Interviewer: The target is a NUDIX hydrolase from an unclassified Inquilinus.
Target sequence: MGVTIRPQVGALPVRFDEDGILQVLLITSRRSRKWIIPKGNPMKRLAPHHAAAREAFEEAGAIGEIEGRSRGHYRHRKRKARRQFRCRVAVYVMTVERRVERFPERGERAVRWFTVDDARGAIRNRRLRELIARVAADLASSGRPAAGQPA
Starting design, a 90-residue minibinder: EKDYSDYFVAFVRQLLKYYLKDNPFKSKELKKKFIKDFKKLMKKYAKKFEKAEKIKNAKKRKKKEKKLFDEFFEELLELIEELKEEQKKQ
Every structure and every outcome we discuss is computed by a structure prediction model; no assay has measured any of it. The first round makes three mutations in the binder: isoleucine in place of Tyr7, tryptophan in place of Tyr18 and isoleucine in place of Glu74. Tyr7 packs on the target's Val100 and Arg102, Tyr18 packs on Gly64 and Glu65 and hydrogen-bonds to Glu97, and Glu74 forms a salt bridge with Arg45. How would you describe the impact of these changes on binding?

Designer: Negative, most likely, and by a wide margin. The model no longer settles on a placement for the binder, so there are no new contacts to read. Two polar partnerships, with Glu97 and Arg45, are given up for greasy side chains, which may be part of it, but the three mutations can't be separated. The starting design remains the best design so far.

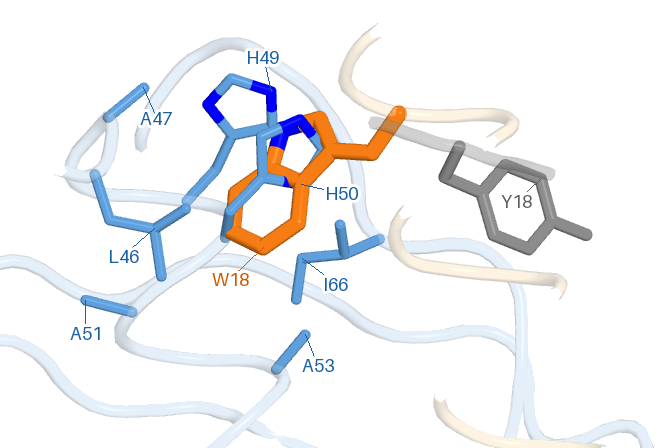
Tryptophan in place of the binder's Tyr18 (old side chain gray, new one orange, target blue), laid onto the earlier design's pose, with target residues Leu46, His49, His50 and Ile66 among those drawn. In every panel, a dashed line is a polar contact in that particular model; only those that persist from model to model count as bonds in the text.

Interviewer: The next round has a single mutation, aspartate in place of Glu1. That residue sits in the loop at the start of the chain and has no steady contact with the target. Determine whether binding rises after it.

Designer: No, it is predicted to stay flat. Asp1 finds no steady contact either, and it keeps the same negative charge, so little changes where it sits. A hydrogen bond from Asp22 to His49 and a salt bridge from Glu81 to Arg45 drop out elsewhere, without a visible cost. The mutation isn't carried forward.

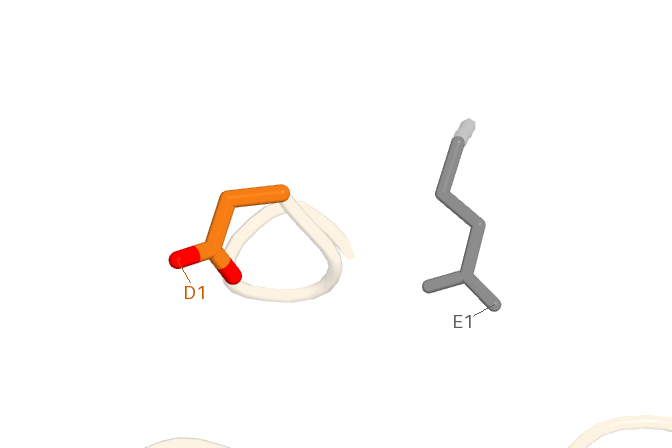
Aspartate in place of the binder's Glu1, with the old binder laid onto the new pose; no target residue is close enough to be drawn.

Interviewer: Now three together: phenylalanine in place of Tyr4, glutamine in place of Lys62 and threonine in place of Asp70. Tyr4 only grazes Arg102. Lys62 hydrogen-bonds to the backbone of Arg106. Asp70 pairs with Arg54 but lies near the like-charged Glu58. I'm curious, and would appreciate your insight, about whether this leaves the target bound more firmly than the best design so far does.

Designer: Yes, more firmly, according to the prediction. Phe4 now packs on Arg102, Phe103 and Pro104. Gln62 hydrogen-bonds to the backbone of Pro104 and Arg106 and also to Glu108. Thr70 merely brushes Arg54, so a salt bridge is lost along with an unfavorable charge pairing. The fuller contacts at 4 and 62 plausibly outweigh that loss, though no variant isolates any of the three. All three are carried forward.

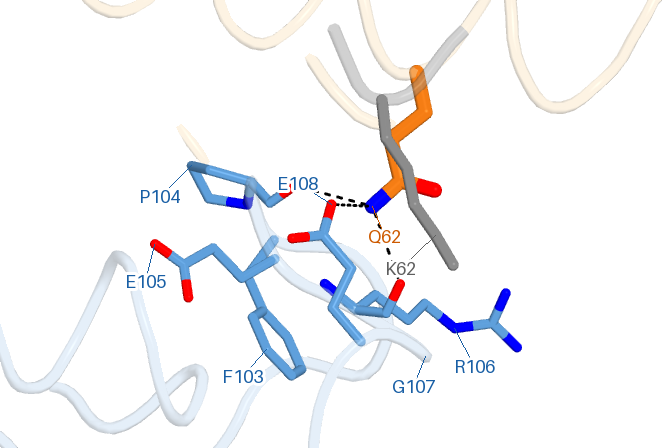
Glutamine in place of the binder's Lys62, with target residues Phe103 to Glu108 drawn.

Interviewer: On that new best design, the next round puts aspartate in place of Tyr19, arginine in place of Glu53 and alanine in place of Glu78. Tyr19 lightly touches His50, Glu53 pairs with Arg102, and Glu78 pairs with Arg45. Kindly let me know what you would expect this to do to the strength of binding, if anything.

Designer: Probably weaken it, and severely. The model finds no dependable pose. Two salt bridges to target arginines disappear, and Arg53 would bring positive charge towards the positive Arg102. That is a likely contributor, but the share of each mutation is unknown. None is kept.

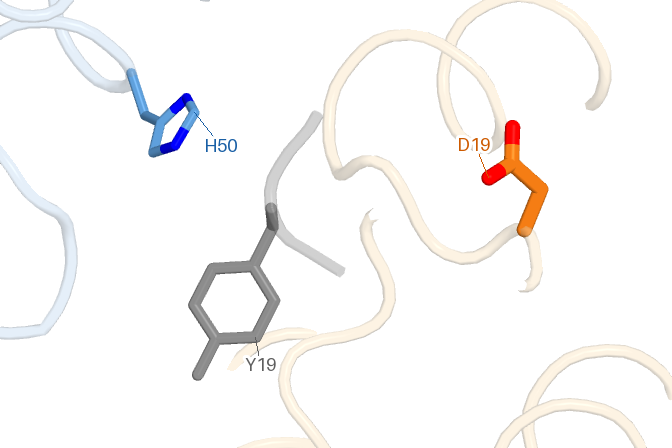
Aspartate in place of the binder's Tyr19, laid onto the earlier design's pose, with the target's His50 drawn.

Interviewer: Position 18 comes back alone, with asparagine in place of Tyr18. The tyrosine packs on the target's Glu65 and hydrogen-bonds to Glu97. Does the mutation help or hurt?

Designer: It helps, the model predicts. Asn18 hydrogen-bonds to the backbone of Gly64 and packs on Ile66. The link to Glu97 goes, and so do two contacts made by neighboring binder residues, Gln14 and Leu15. A small, polar, uncharged side chain probably suits this spot beside exposed backbone. Asn18 is carried forward.

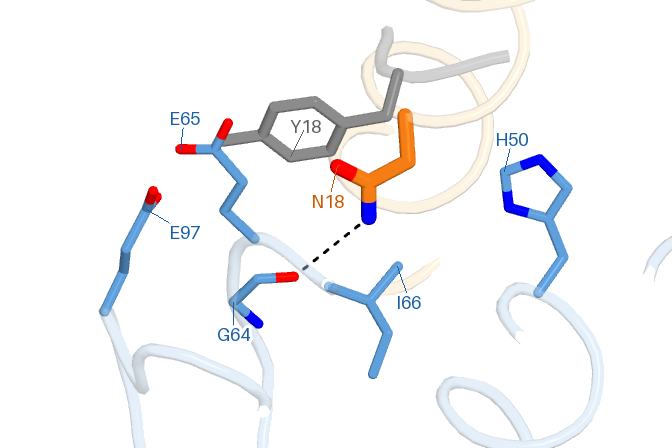
Asparagine in place of the binder's Tyr18, with target residues His50, Gly64, Glu65, Ile66 and Glu97 drawn.

Interviewer: Next is valine in place of Phe73, which sits on the third helix and packs on Met43, Leu46 and Arg54. How would you describe its impact on binding?

Designer: Negative, most likely, and strongly so. Val73 reaches only Arg54, and the contacts with Met43 and Leu46 are gone. The shorter side chain probably leaves a gap where the ring had been. Phe73 stays.

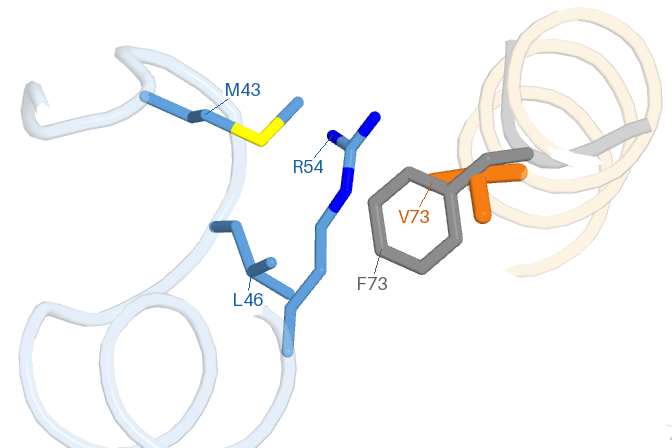
Valine in place of the binder's Phe73, with target residues Met43, Leu46 and Arg54 drawn.

Interviewer: This round combines phenylalanine in place of Gln62, glutamine in place of Glu65 and aspartate in place of Glu78. Gln62 holds the backbone of Pro104 and Arg106 as well as Glu108. The binder's Glu65 pairs with Arg102 and Arg106, while Glu78 barely meets Arg45. Determine whether binding rises after these changes.

Designer: No, it is predicted to fall, and far. Phe62 packs on Arg30 and Glu105 but makes none of the old hydrogen bonds. Gln65 only skims Phe103 and Pro104, having no charge to offer the arginines. Asp78 does gain a salt bridge with Arg45, which evidently isn't enough. The losses at 62 and 65 look the likelier cause, but the two aren't separated. The best design so far is unchanged.

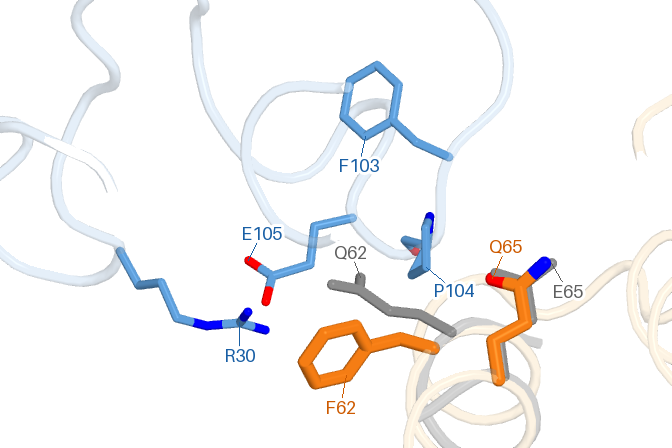
Phenylalanine in place of Gln62 and glutamine in place of Glu65 in the binder, with the old binder laid onto the new pose and target residues Arg30, Phe103, Pro104 and Glu105 drawn.

Interviewer: Now glutamine in place of Lys2, a loop residue that just reaches Arg102. I'm curious, and would appreciate your insight, about whether it leaves the target bound more firmly than the best design so far does.

Designer: No, just as firmly, by the model's estimate. Gln2 has no steady contact with the target. Since Lys2 contributed so little, there was probably little to lose. The lysine stays.

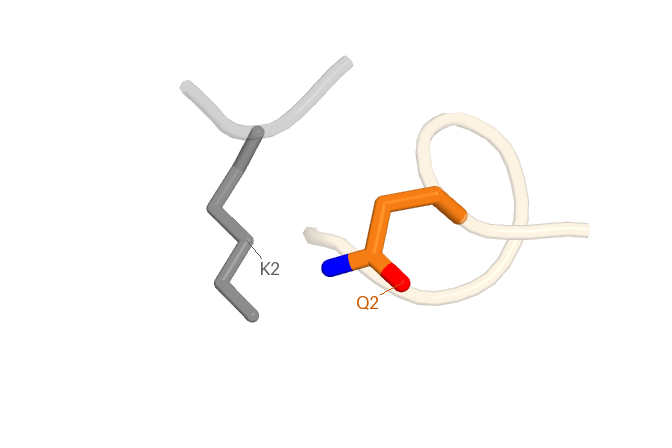
Glutamine in place of the binder's Lys2, with the old binder laid onto the new pose; no target residue is close enough to be drawn.

Interviewer: Two mutations follow: glutamate in place of Asp22, which hydrogen-bonds to His49 and His50, and leucine in place of Phe73, with its packing on Met43, Leu46 and Arg54. Kindly let me know what you would expect them to do to the strength of binding, if anything.

Designer: Probably weaken it. Glu22 keeps both histidine hydrogen bonds and adds packing on His49. Leu73 holds on to Met43 and Arg54 but loses Leu46. That makes position 73 the likelier weak point, perhaps because leucine lacks the breadth of an aromatic ring, though the pair was only tried together. Neither is kept.

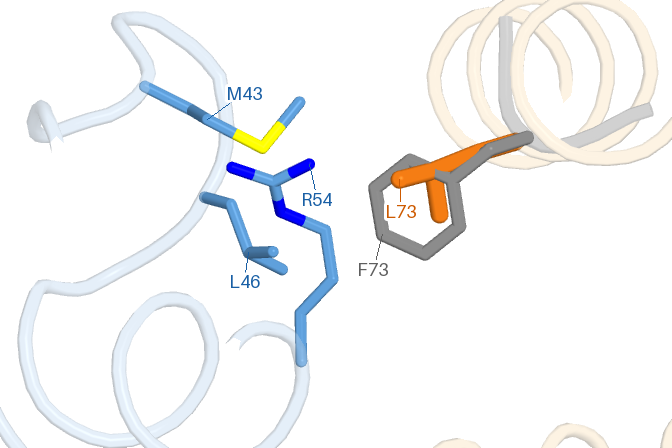
Leucine in place of the binder's Phe73, with target residues Met43, Leu46 and Arg54 drawn.

Interviewer: Then arginine in place of Phe11, which packs on Arg54, Phe57 and Ile63. Does it help or hurt?

Designer: It hurts, and badly, in the prediction. No trustworthy pose emerges. A positive charge is probably a poor substitute for an aromatic ring against Phe57 and Ile63, with the positive Arg54 alongside. Phe11 stays.

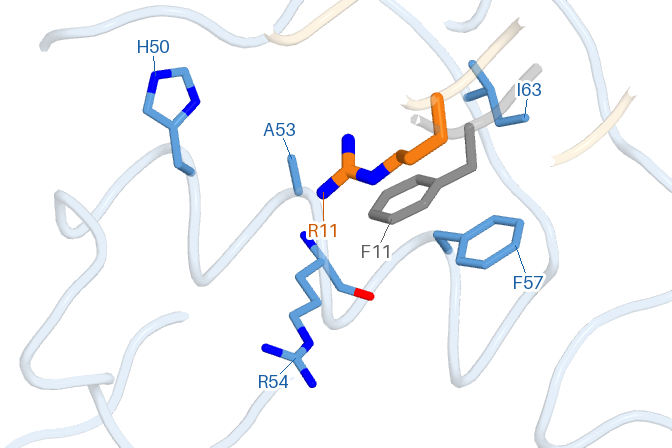
Arginine in place of the binder's Phe11, with target residues His50, Ala53, Arg54, Phe57 and Ile63 drawn.

Interviewer: On the third helix, this round places tryptophan in place of Leu77, which packs on Arg45 and Leu46. How would you describe the impact on binding?

Designer: Negative, most likely. Yet Trp77 keeps both packing contacts and adds a hydrogen bond to the backbone of Arg45. The contacts don't explain the drop. Leu77 remains for now.

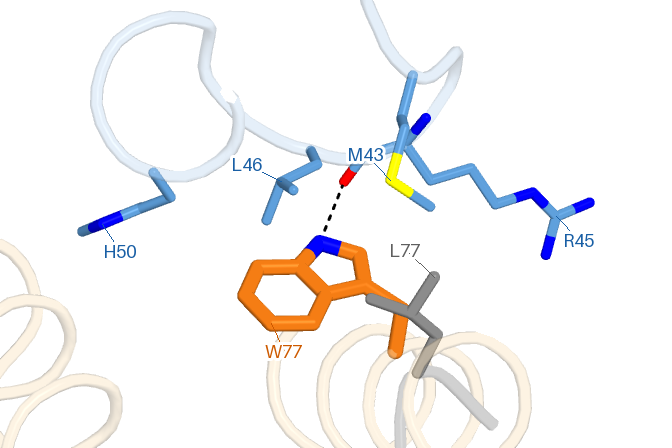
Tryptophan in place of the binder's Leu77, with target residues Met43, Arg45, Leu46 and His50 drawn.

Interviewer: The next pair is glutamate in place of Tyr7, which packs on Val100 and Arg102, and lysine in place of the binder's Glu65, which pairs with Arg102 and Arg106. Determine whether binding rises after it.

Designer: No, it is predicted to fall steeply. Glu7 still packs on Val100 and Arg102. Lys65 has no steady contact, and Phe4 loses its packing on Arg102, Phe103 and Pro104. A lysine near two arginines replaces attraction with repulsion, a likely factor, though the mutations came as a pair. Both are dropped.

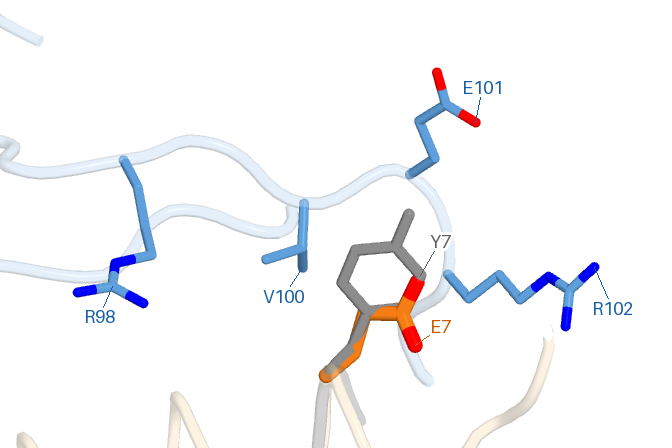
Glutamate in place of the binder's Tyr7, with target residues Arg98, Val100, Glu101 and Arg102 drawn.

Interviewer: Three again: glutamate in place of Asn18, arginine in place of Lys66 and isoleucine in place of Glu81. Asn18 holds the backbone of Gly64 and packs on Ile66. Lys66 pairs with Glu108 and packs on Pro104, despite the like charge of Arg30 nearby. Glu81 hardly meets Arg45. I'm curious, and would appreciate your insight, about whether the target is bound more firmly than by the best design so far.

Designer: No, much less firmly, the model suggests. Glu18 sits against the target's own Glu65, negative beside negative, and the backbone hydrogen bond is gone. Arg66 reproduces the lysine's contacts, and Ile81 packs on Arg45. Phe4 also loses its packing. The charge clash at 18 is a reasonable suspect, not an isolated cause. Nothing is carried forward.

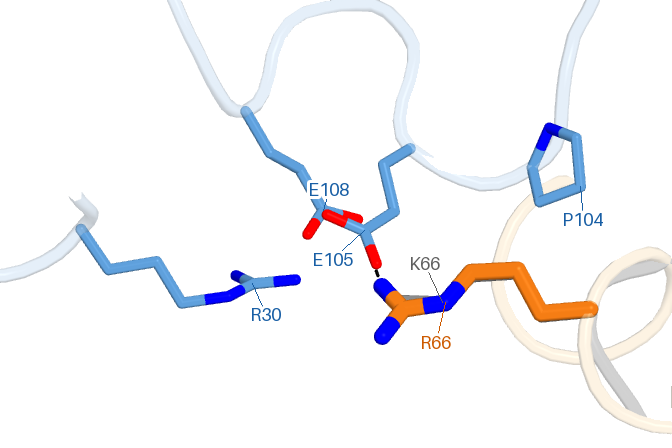
Arginine in place of the binder's Lys66, with target residues Arg30, Pro104, Glu105 and Glu108 drawn.

Interviewer: Here glutamine goes in place of Phe73, whose ring packs on Met43, Leu46 and Arg54, and methionine in place of Lys84, which only brushes Arg45. Kindly let me know what you would expect this to do to the strength of binding, if anything.

Designer: Probably weaken it greatly. Gln73 touches only Arg54, and Met84 has no steady contact. A polar side chain is probably a poor match for Met43 and Leu46, though the second mutation may contribute. Phe73 and Lys84 stay.

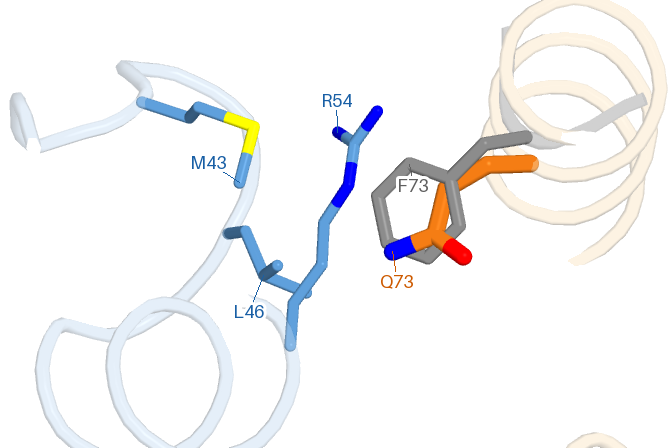
Glutamine in place of the binder's Phe73, with target residues Met43, Leu46 and Arg54 drawn.

Interviewer: This round pairs aspartate in place of Glu1, still without a steady contact, with glutamate in place of Leu77, which packs on Arg45 and Leu46. Does the pair help or hurt?

Designer: It helps, by a large predicted margin. Glu77 packs on Met43 and Arg45 and hydrogen-bonds to the backbone of Lys44 and Arg45. Nearby, Tyr19 and Ile80 pack on Leu46, and Glu81 pairs with Arg45. A negative side chain probably suits the positive Lys44 and Arg45. Asp1 still touches nothing steadily and made no real difference alone in an earlier background, so position 77 is the likelier source. Both mutations are carried forward.

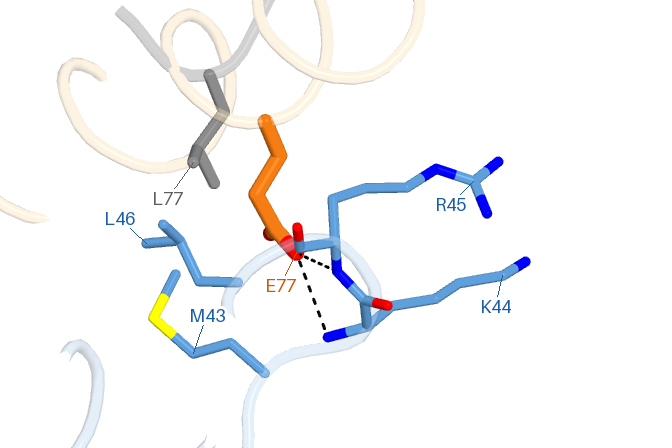
Glutamate in place of the binder's Leu77, with target residues Met43, Lys44, Arg45 and Leu46 drawn.

Interviewer: Which design stands as the best overall?

Designer: That last one, predicted to bind far better than the starting design. It carries Asp1, Phe4, Asn18, Gln62, Thr70 and Glu77.
Best design: DKDFSDYFVAFVRQLLKNYLKDNPFKSKELKKKFIKDFKKLMKKYAKKFEKAEKIKNAKKRQKKEKKLFTEFFEELEELIEELKEEQKKQ

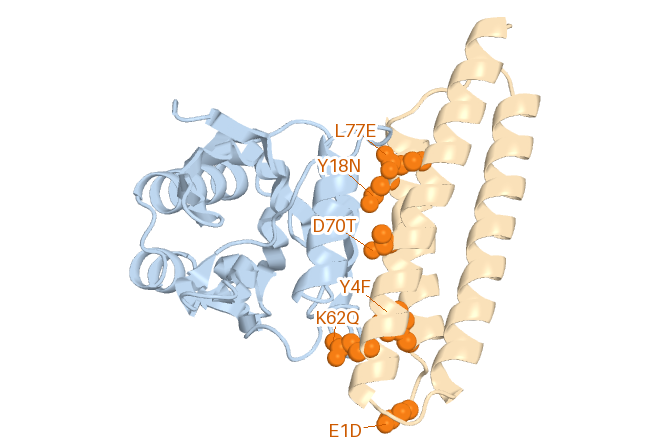
The whole final complex, with the target pale blue, the binder pale orange and the side chains that differ from the start shown as orange spheres.

Interviewer: So what does this target want from a binder?

Designer: The predictions favor aromatic rings at two places. Phe73 covers Met43, Leu46 and Arg54, and valine, leucine and glutamine all do worse there, the last two in combinations. Phe11 sits against Phe57 and Ile63, where arginine fails.

They also favor negative charge facing the target's arginines and lysines. Glu77 beside Lys44 and Arg45 is the clearest case, ahead of leucine and tryptophan. Glu65 and Glu53 serve Arg102, and every round that replaces either one does far worse, though always alongside other mutations.

At position 18, small, polar and uncharged looks best: asparagine improves on tyrosine, while tryptophan and glutamate appear only in failed combinations. Gln62, reaching the backbone of Pro104 and Arg106, and Phe4, packing close by, arrived together, so their separate worth is unsettled.

What to avoid is positive charge near Arg54 or Arg102, negative charge beside the target's Glu65, and shrinking the ring at 73. Positions 1 and 2 seem to matter little. And a new contact alone is no guarantee, as tryptophan at 77 shows.